The target is Elongator complex protein 2 from Histoplasma, or possibly one domain of it. The site is a patch of mostly β-strand surface, where hydrophobic side chains lie beside exposed backbone and a helical glutamate.

Target sequence: MERSVPRAFATAGRDKTVKLWMQEQGQDQRGSFTCKGTISLPSPVTAIDILPMVIGGDRIYLAVGLDTGRISVHAFAIDGLGEAREVMALPALECPSKAITQVAWRPVGVEGKEVNEVYELALASEDSSLRVIRISDL

The binder is a nanobody, with this starting sequence: QVQLVETGGGLVQPGGSLKLSCAASGSIGGFDRMGWYRQAPGKQRELVATMNIIGREKSEDSVKGRFTISRDNAKNTVYLQMNSLKPEDTAVYYCNAIELSADRPEYWGQGTQVTVSS

Predicted complex (target, then binder):
């Protein structure tokens, strides 16, 4: 069984925003990319990564790292009708102390149904740290 | 060492309400999943409600609509608002939490008694 992954990308603007763009799945295949959501961040964005799968058939998750070391996760509706929203901000004590240089998702697989769906997020920072967190049931 | 401390249990009449709180002490990290389990005398411990760090909830059918779980992630605290209490809700209520870290350590509280009786 093959699963089609929508073409998507994220852009970080100089205005401290991040936009998620996806190519429309249409009959003519001529669809342009449309913006599925926009978020405003309190500081310059230094790293972003899109979870490379659609969750629950209706949403895409994006991890964002800031020049302050703060990390957040945001959800976007794939149909563009829902509001883009922050679903998690990593507690300050868990955040690196300097700019985030890279965030990267790694789905670790399903160990049972909903309780055991775990997604790994790796975080690298200018403070020379590499940290890994695991979030259940996106 | 992380410790989970439950408060808010007690004796209440049927139809009454209680609010349980569970705060983590000694925590140096955040928690992914926090929640509540309960155990009545002679029965196995059962899920009541959980919430992960992004706000996903899971609850037992018998408490849906009556119990509400909420969290304060900055304080590593989870709450359970229990309304329309029934004698069947009588149990020791245990806080449970799983850390965000890669090995996902799991912790349990000591439990707090909730008794619903006339």
């Amino acid at each position: 069984m093959e699963r089609s992954v929508p073409r998507a990308f994220a852009t970080a603007g100089r205005d401290k925003t991040v936009k998620l763009w996806m190519q429309e799945q249409g009959q003519d295949q001529r669809g342009s990319f449309t913006c599925k959501g926009t978020i405003s961040l309190p500081s310059p964005v230094t790293a972003i990564d899109i979870l490379p799968m659609v969750i629950g058939g209706d949403r895409i998750y994006l991890a964002v790292g800031l020049d302050t070391g703060r990390i957040s996760v945001h959800a976007f509706a794939i149909d563009g009708l829902g509001e883009a929203r922050e679903v998690m901000a990593l507690p300050a004590l868990e955040c690196p102390s300097k700019a985030i240089t890279q965030v990267a998702w790694r789905p670790v697989g399903v160990e049972g149904k909903e309780v055991n769906e775990v997604y790994e997020l790796a975080l690298a920072s200018e403070d020379s740290s590499l940290r890994v967190i695991r979030i259940s049931d996106l | 060492q992380v410790q989970l401390v439950e408060t808010g249990g007690g004796l209440v009449q049927p139809g009454g309400s209680l609010k349980l709180s569970c705060a983590a002490s000694g925590s140096i990290g955040g928690f992914d999943r926090m929640g509540w389990y309960r155990q009545a005398p002679g029965k196995q411990r059962e899920l009541v409600a959980t919430m992960n760090i992004i706000g996903r909830e899971k609850s037992e059918d018998s408490v849906k609509g009556r119990f509400t779980i909420s969290r304060d992630n900055a304080k590593n605290t989870v709450y359970l608002q229990m309304n329309s209490l029934k004698p069947e809700d009588t149990a020791v209520y245990y806080c449970n939490a799983i850390e965000l870290s890669a090995d996902r350590p799991e912790y349990w509280g000591q439990g707090t008694q909730v008794t619903v009786s006339s």

Residues are numbered sequentially along each chain, not by an antibody scheme. All structures and outcomes here are computed, not measured.

At the start, the nanobody's CDR1 hydrogen-bonds to target E94 and S136, CDR2 covers the hydrophobic patch around target M88, and CDR3 runs along target V132, I133 and R134. Each variant mutates the incumbent, the best nanobody so far.

## Variant 1: I54F

Problem: What happens when I54F puts an aromatic ring in CDR2?

Solution: The variant ranks lower. I54 rests against target Y61, V87, M88 and L138. Phenylalanine may fit this patch less well, but it cannot be placed reliably.

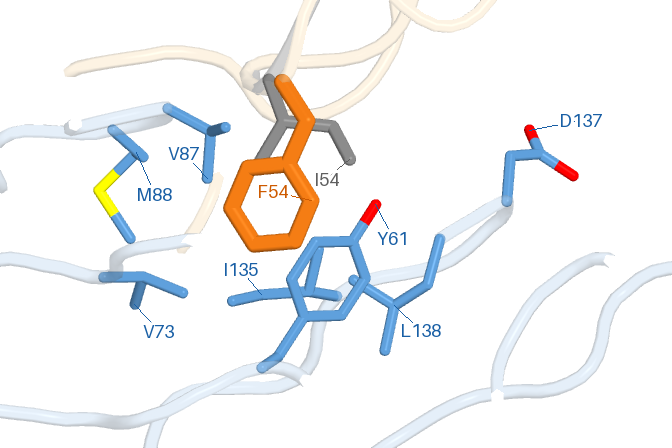
I54F near target Y61, V87, M88 and L138, with the old side chain gray, the new one orange and target residues blue. Dashes in these pictures mark polar contacts in a single prediction; some don't hold up in repeat predictions, and the text doesn't count them.

## Variant 2: I53W

Problem: How does I53W fare, one position earlier?

Solution: It is predicted to destabilize the complex greatly. I53 nestles against target M88 and I135. Tryptophan has no dependable pose and is perhaps too bulky.

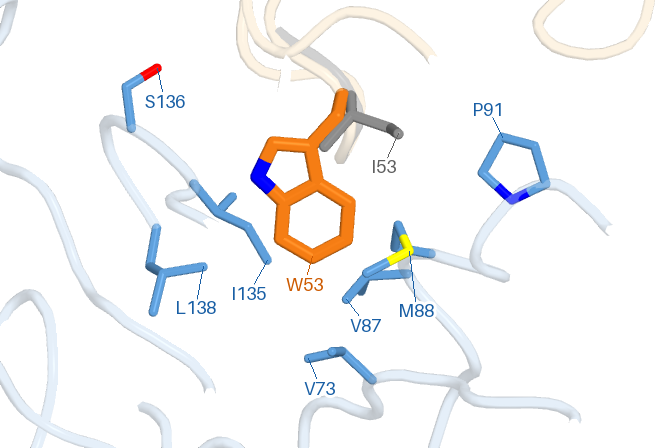
I53W laid onto the earlier design's pose, near target M88, P91 and I135.

## Variant 3: R33G

Problem: What does removing a CDR1 side chain with R33G do?

Solution: The design ranks far lower. R33 only grazes target V115, and the glycine variant's placement is uncertain, so contacts do not explain the drop.

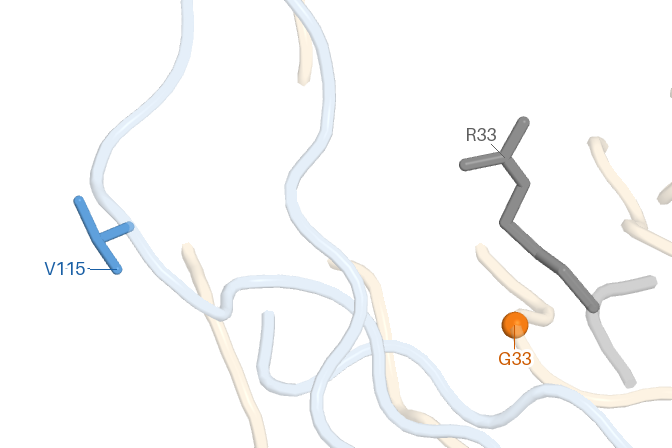
R33G beside target V115.

## Variant 4: L100M

Problem: Does CDR3 prefer the more flexible side chain of L100M?

Solution: The ranking is essentially unchanged, and leucine stays. Both residues lean on target I133 and share a backbone hydrogen bond with target R134. Methionine also reaches target L90, to no evident benefit.

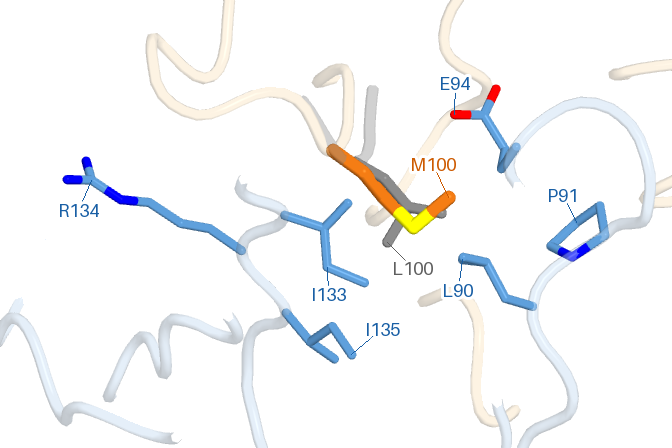
L100M among target L90, I133 and R134.

## Variant 5: I28G

Problem: What does removing a hydrophobic CDR1 side chain with I28G do?

Solution: The variant ranks higher and becomes the incumbent. Either residue merely brushes target E94, so contacts offer no explanation. Glycine may let the loop adopt a more comfortable shape.

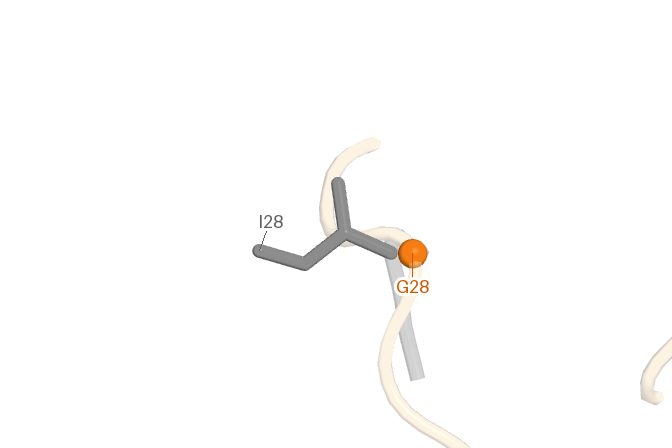
I28G, with no target residue close enough to draw.

## Variant 6: I54F

Problem: How does I54F fare with G28 in place?

Solution: It ranks lower. The ring keeps target V87 and L138 but trades M88 for Y61, V73 and I135. Binder R33 also gains salt bridges to target E114 and D137 and a hydrogen bond to S136. Fit against M88 may matter more than these additions.

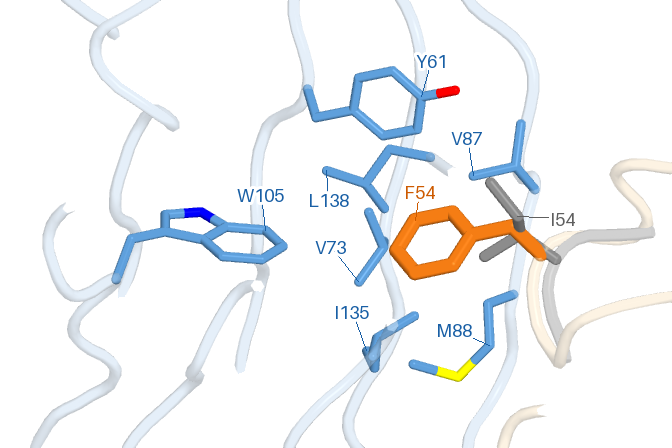
I54F among target Y61, V73, V87, M88, I135 and L138.

## Variant 7: R104N

Problem: What follows when R104N makes a CDR3 side chain short and neutral?

Solution: A large destabilization is predicted. R104 lies along target V118 and R134 and hydrogen-bonds to the latter's backbone. Asparagine probably lacks the reach, though its position is unresolved.

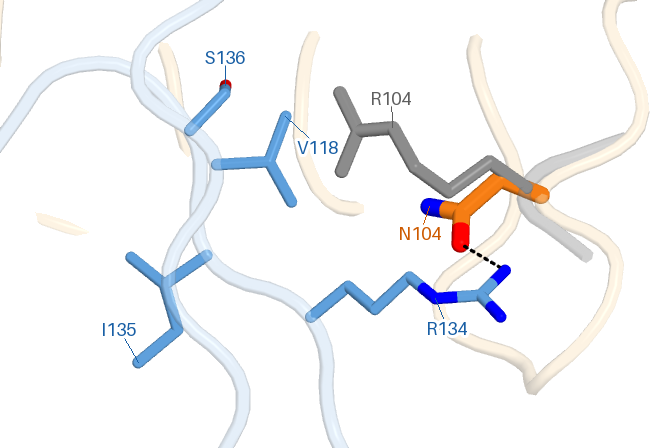
R104N near target V118 and R134.

## Variant 8: I53Y

Problem: Does the phenol ring of I53Y suit CDR2?

Solution: The variant ranks far lower. Isoleucine's packing against target M88 and I135 gives way to an uncertain pose, as with tryptophan, suggesting little room for aromatics.

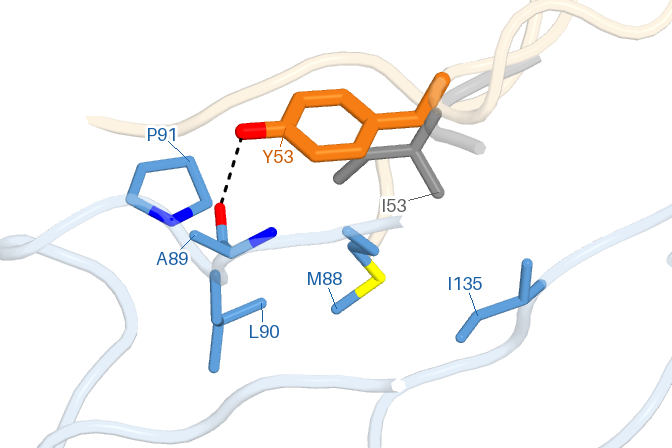
I53Y near target M88, P91 and I135.

## Variant 9: L100F

Problem: Does CDR3 favor the larger hydrophobe of L100F?

Solution: The mutation is predicted to destabilize the complex strongly. No reliable arrangement emerges. The rigid ring may crowd target I133 and disturb leucine's backbone pairing with target R134.

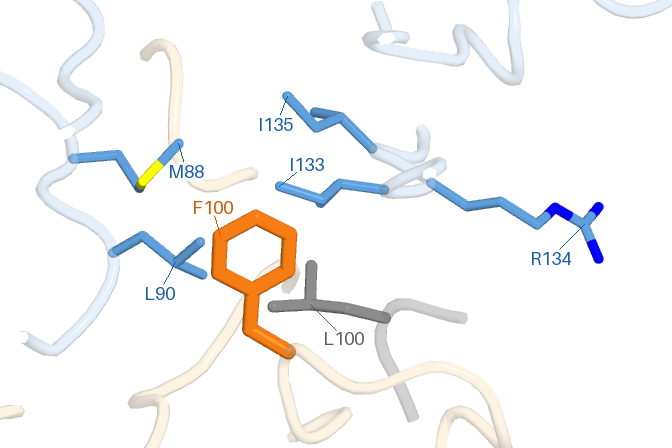
L100F near target L90, I133 and R134.

## Variant 10: I53L

Problem: I53L keeps the size but moves the branch point; does that matter?

Solution: It ranks lower. Leucine holds on to target M88 but loses I135, which suggests that shape counts alongside hydrophobicity.

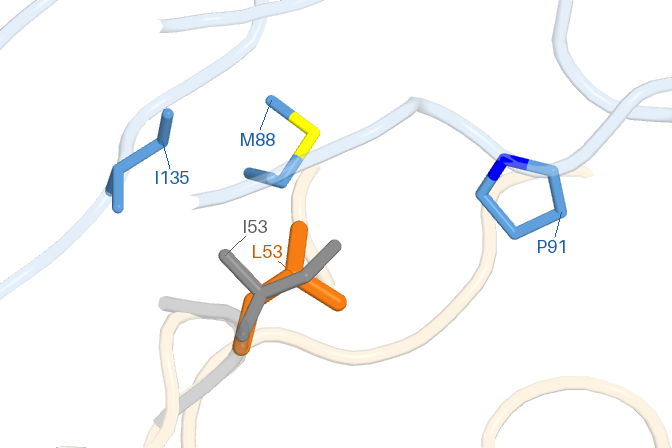
I53L beside target M88, P91 and I135.

## Variant 11: L100I

Problem: What about the reverse exchange in CDR3, L100I?

Solution: This ranks far lower. Packing against target I133 and the backbone bond to R134 fade to glancing contacts. Branching next to the backbone may obstruct close pairing with the strand.

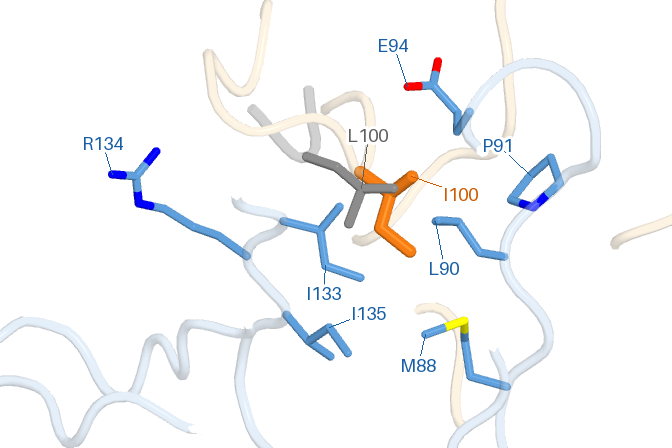
L100I among target L90, P91, E94, I133 and R134.

## Variant 12: R104Y

Problem: How does a large, neutral side chain perform in R104Y?

Solution: It is predicted to destabilize the complex. Tyrosine still lies against target V118 and R134 but loses the hydrogen bond to R134's backbone. Packing alone seems insufficient to replace arginine.

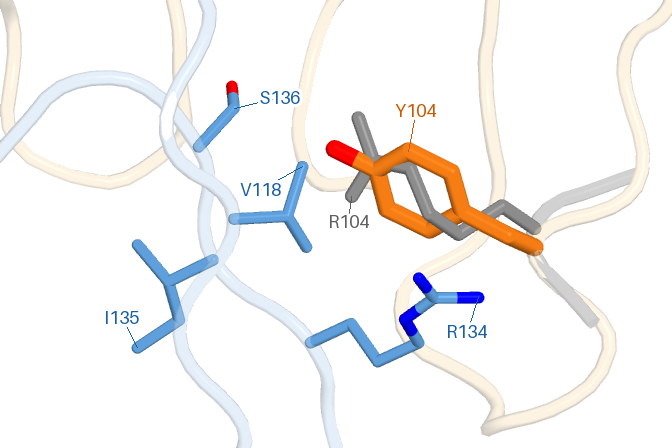
R104Y beside target V118 and R134.

## Variant 13: G30S

Problem: What comes of adding a hydroxyl to CDR1 with G30S?

Solution: The mutation is predicted to stabilize the complex and joins I28G in the incumbent. Serine keeps the backbone hydrogen bond to target E94 and adds one from its hydroxyl, a good donor for a carboxylate.

Shifts elsewhere may contribute. Binder R33 gains a salt bridge to target E111 and packing against N116, and framework Y37 hydrogen-bonds to target E114. Binder I53 loses target I135, and binder R56 loses its bond to target Y61.

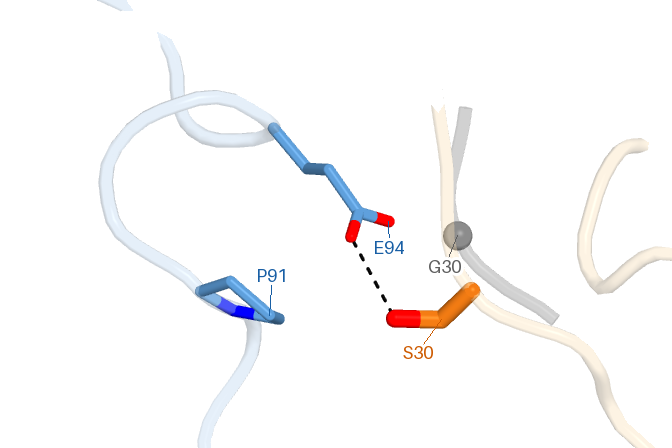
G30S beside target P91 and E94.

## Variant 14: G29F

Problem: How does a ring next door, G29F, affect the design?

Solution: It ranks lower. Both residues only skim target E94, so the effect may be indirect. Binder R33 exchanges target E111 and N116 for a salt bridge with E114, which loses its hydrogen bond from binder Y37.

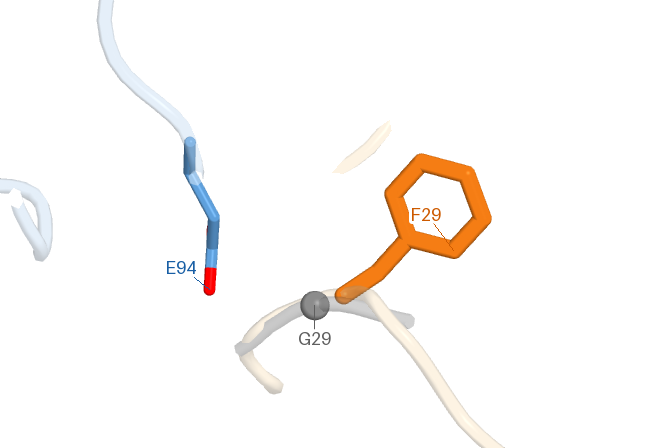
G29F near target E94.

## Variant 15: I98F

Problem: What does extra bulk early in CDR3, from I98F, do?

Solution: The variant ranks far lower. A faint touch on target E111 becomes full packing, while binder S30 and L100 gain packing against target E94, and binder K58 against target D137. These gains do not readily explain the drop, though shielding carboxylates from water can be costly.

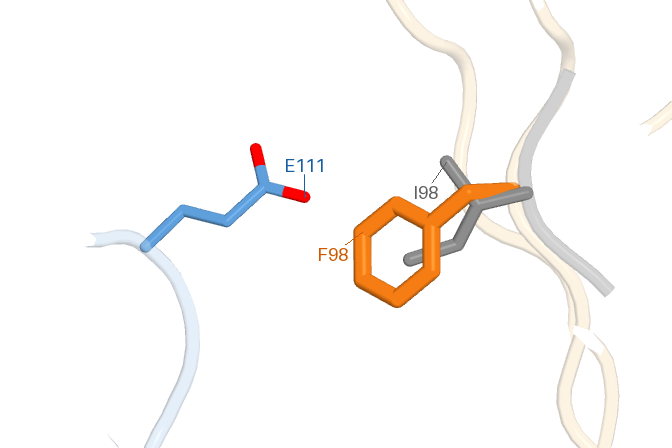
I98F beside target E111.

## Variant 16: S101Y

Problem: What does the longer reach of S101Y mean for CDR3?

Solution: The ranking is about level, so serine stays. It hardly meets target V132 and R134, whereas tyrosine hydrogen-bonds to target E94 and rests on I133. Binder I53 also regains target I135. Why this brings no advantage is unclear.

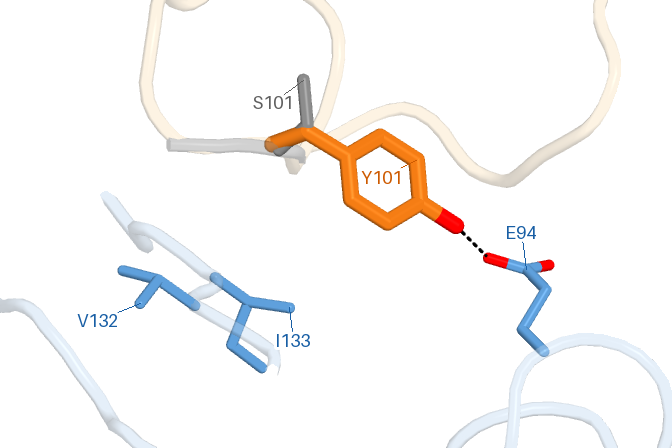
S101Y among target E94, V132 and I133.

## Variant 17: R104D

Problem: What does reversing a charge with R104D do beside target R134?

Solution: It is predicted to destabilize the complex severely. In this incumbent, R104 adds packing and a salt bridge with target E111 to its earlier contacts. Aspartate, which cannot be placed with confidence, is probably too short and may repel E111.

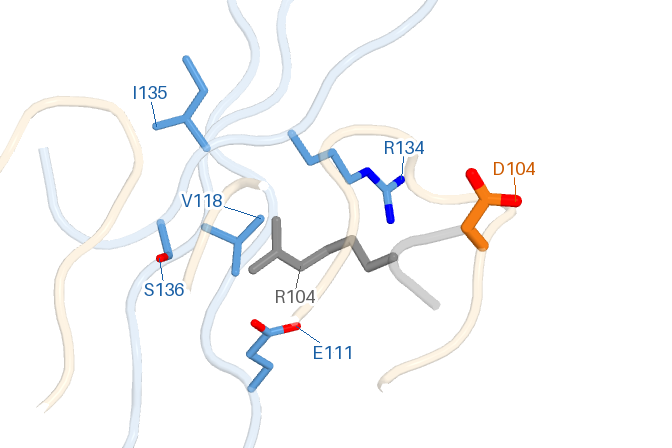
R104D laid onto the earlier design's pose, near target E111, V118 and R134.

## Variant 18: S30E

Problem: How does the longer, acidic side chain of S30E compare?

Solution: It ranks far lower. Glutamate presses against target P91 and E94, but the backbone and side-chain hydrogen bonds to E94 disappear. The neighboring negative charges probably repel.

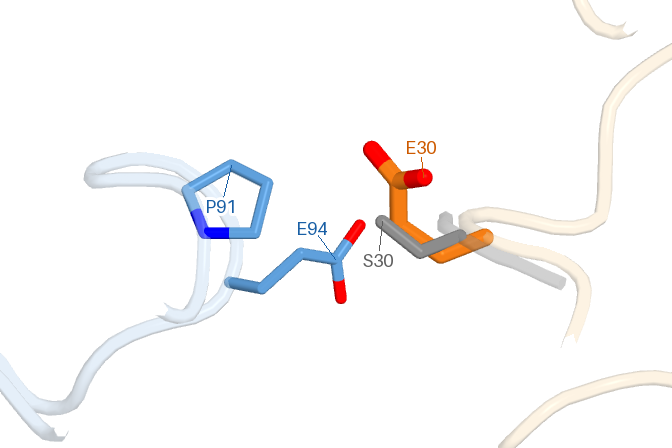
S30E beside target P91 and E94.

## The final design

The best design carries I28G and G30S and ranks far higher than the start, with moderate confidence in its predicted interface.

Final sequence: QVQLVETGGGLVQPGGSLKLSCAASGSGGSFDRMGWYRQAPGKQRELVATMNIIGREKSEDSVKGRFTISRDNAKNTVYLQMNSLKPEDTAVYYCNAIELSADRPEYWGQGTQVTVSS

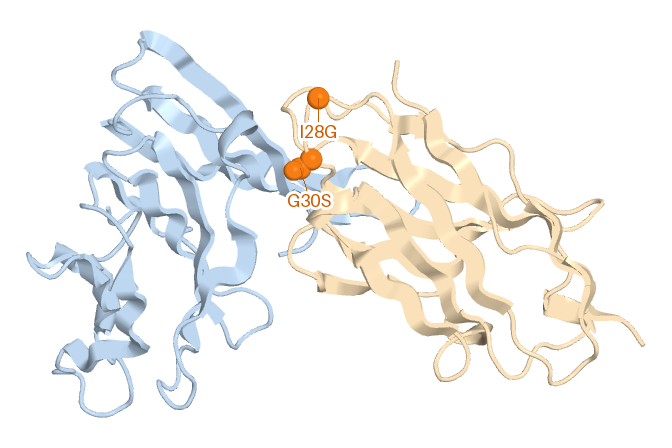
The final complex, with the target pale blue, the binder pale orange and side chains that differ from the start as orange spheres.

## What this target wants

The predictions favor aliphatic side chains of particular shapes: isoleucine at binder positions 53 and 54 against the target's M88 patch, and leucine or methionine at 100 against target I133. Backbone hydrogen bonds from binder L100 and A102 secure that strand, while binder D32 and N52 bond further along it, around target S136.

Among polar positions, they favor a small donor, serine, at 30 facing target E94, and arginine at 104 to reach target E111 and the R134 backbone. Binder R33 is best retained, and glycine is preferred at 28 and 29 among the residues tried.

They disfavor aromatics at binder positions 29, 53, 54, 98 and 100, altered branching at 53 or 100, acids at 30 or 104, and the neutral replacements tried at 104. Extra contacts alone do not reliably improve predicted binding; shape and well-matched hydrogen bonds appear to matter more.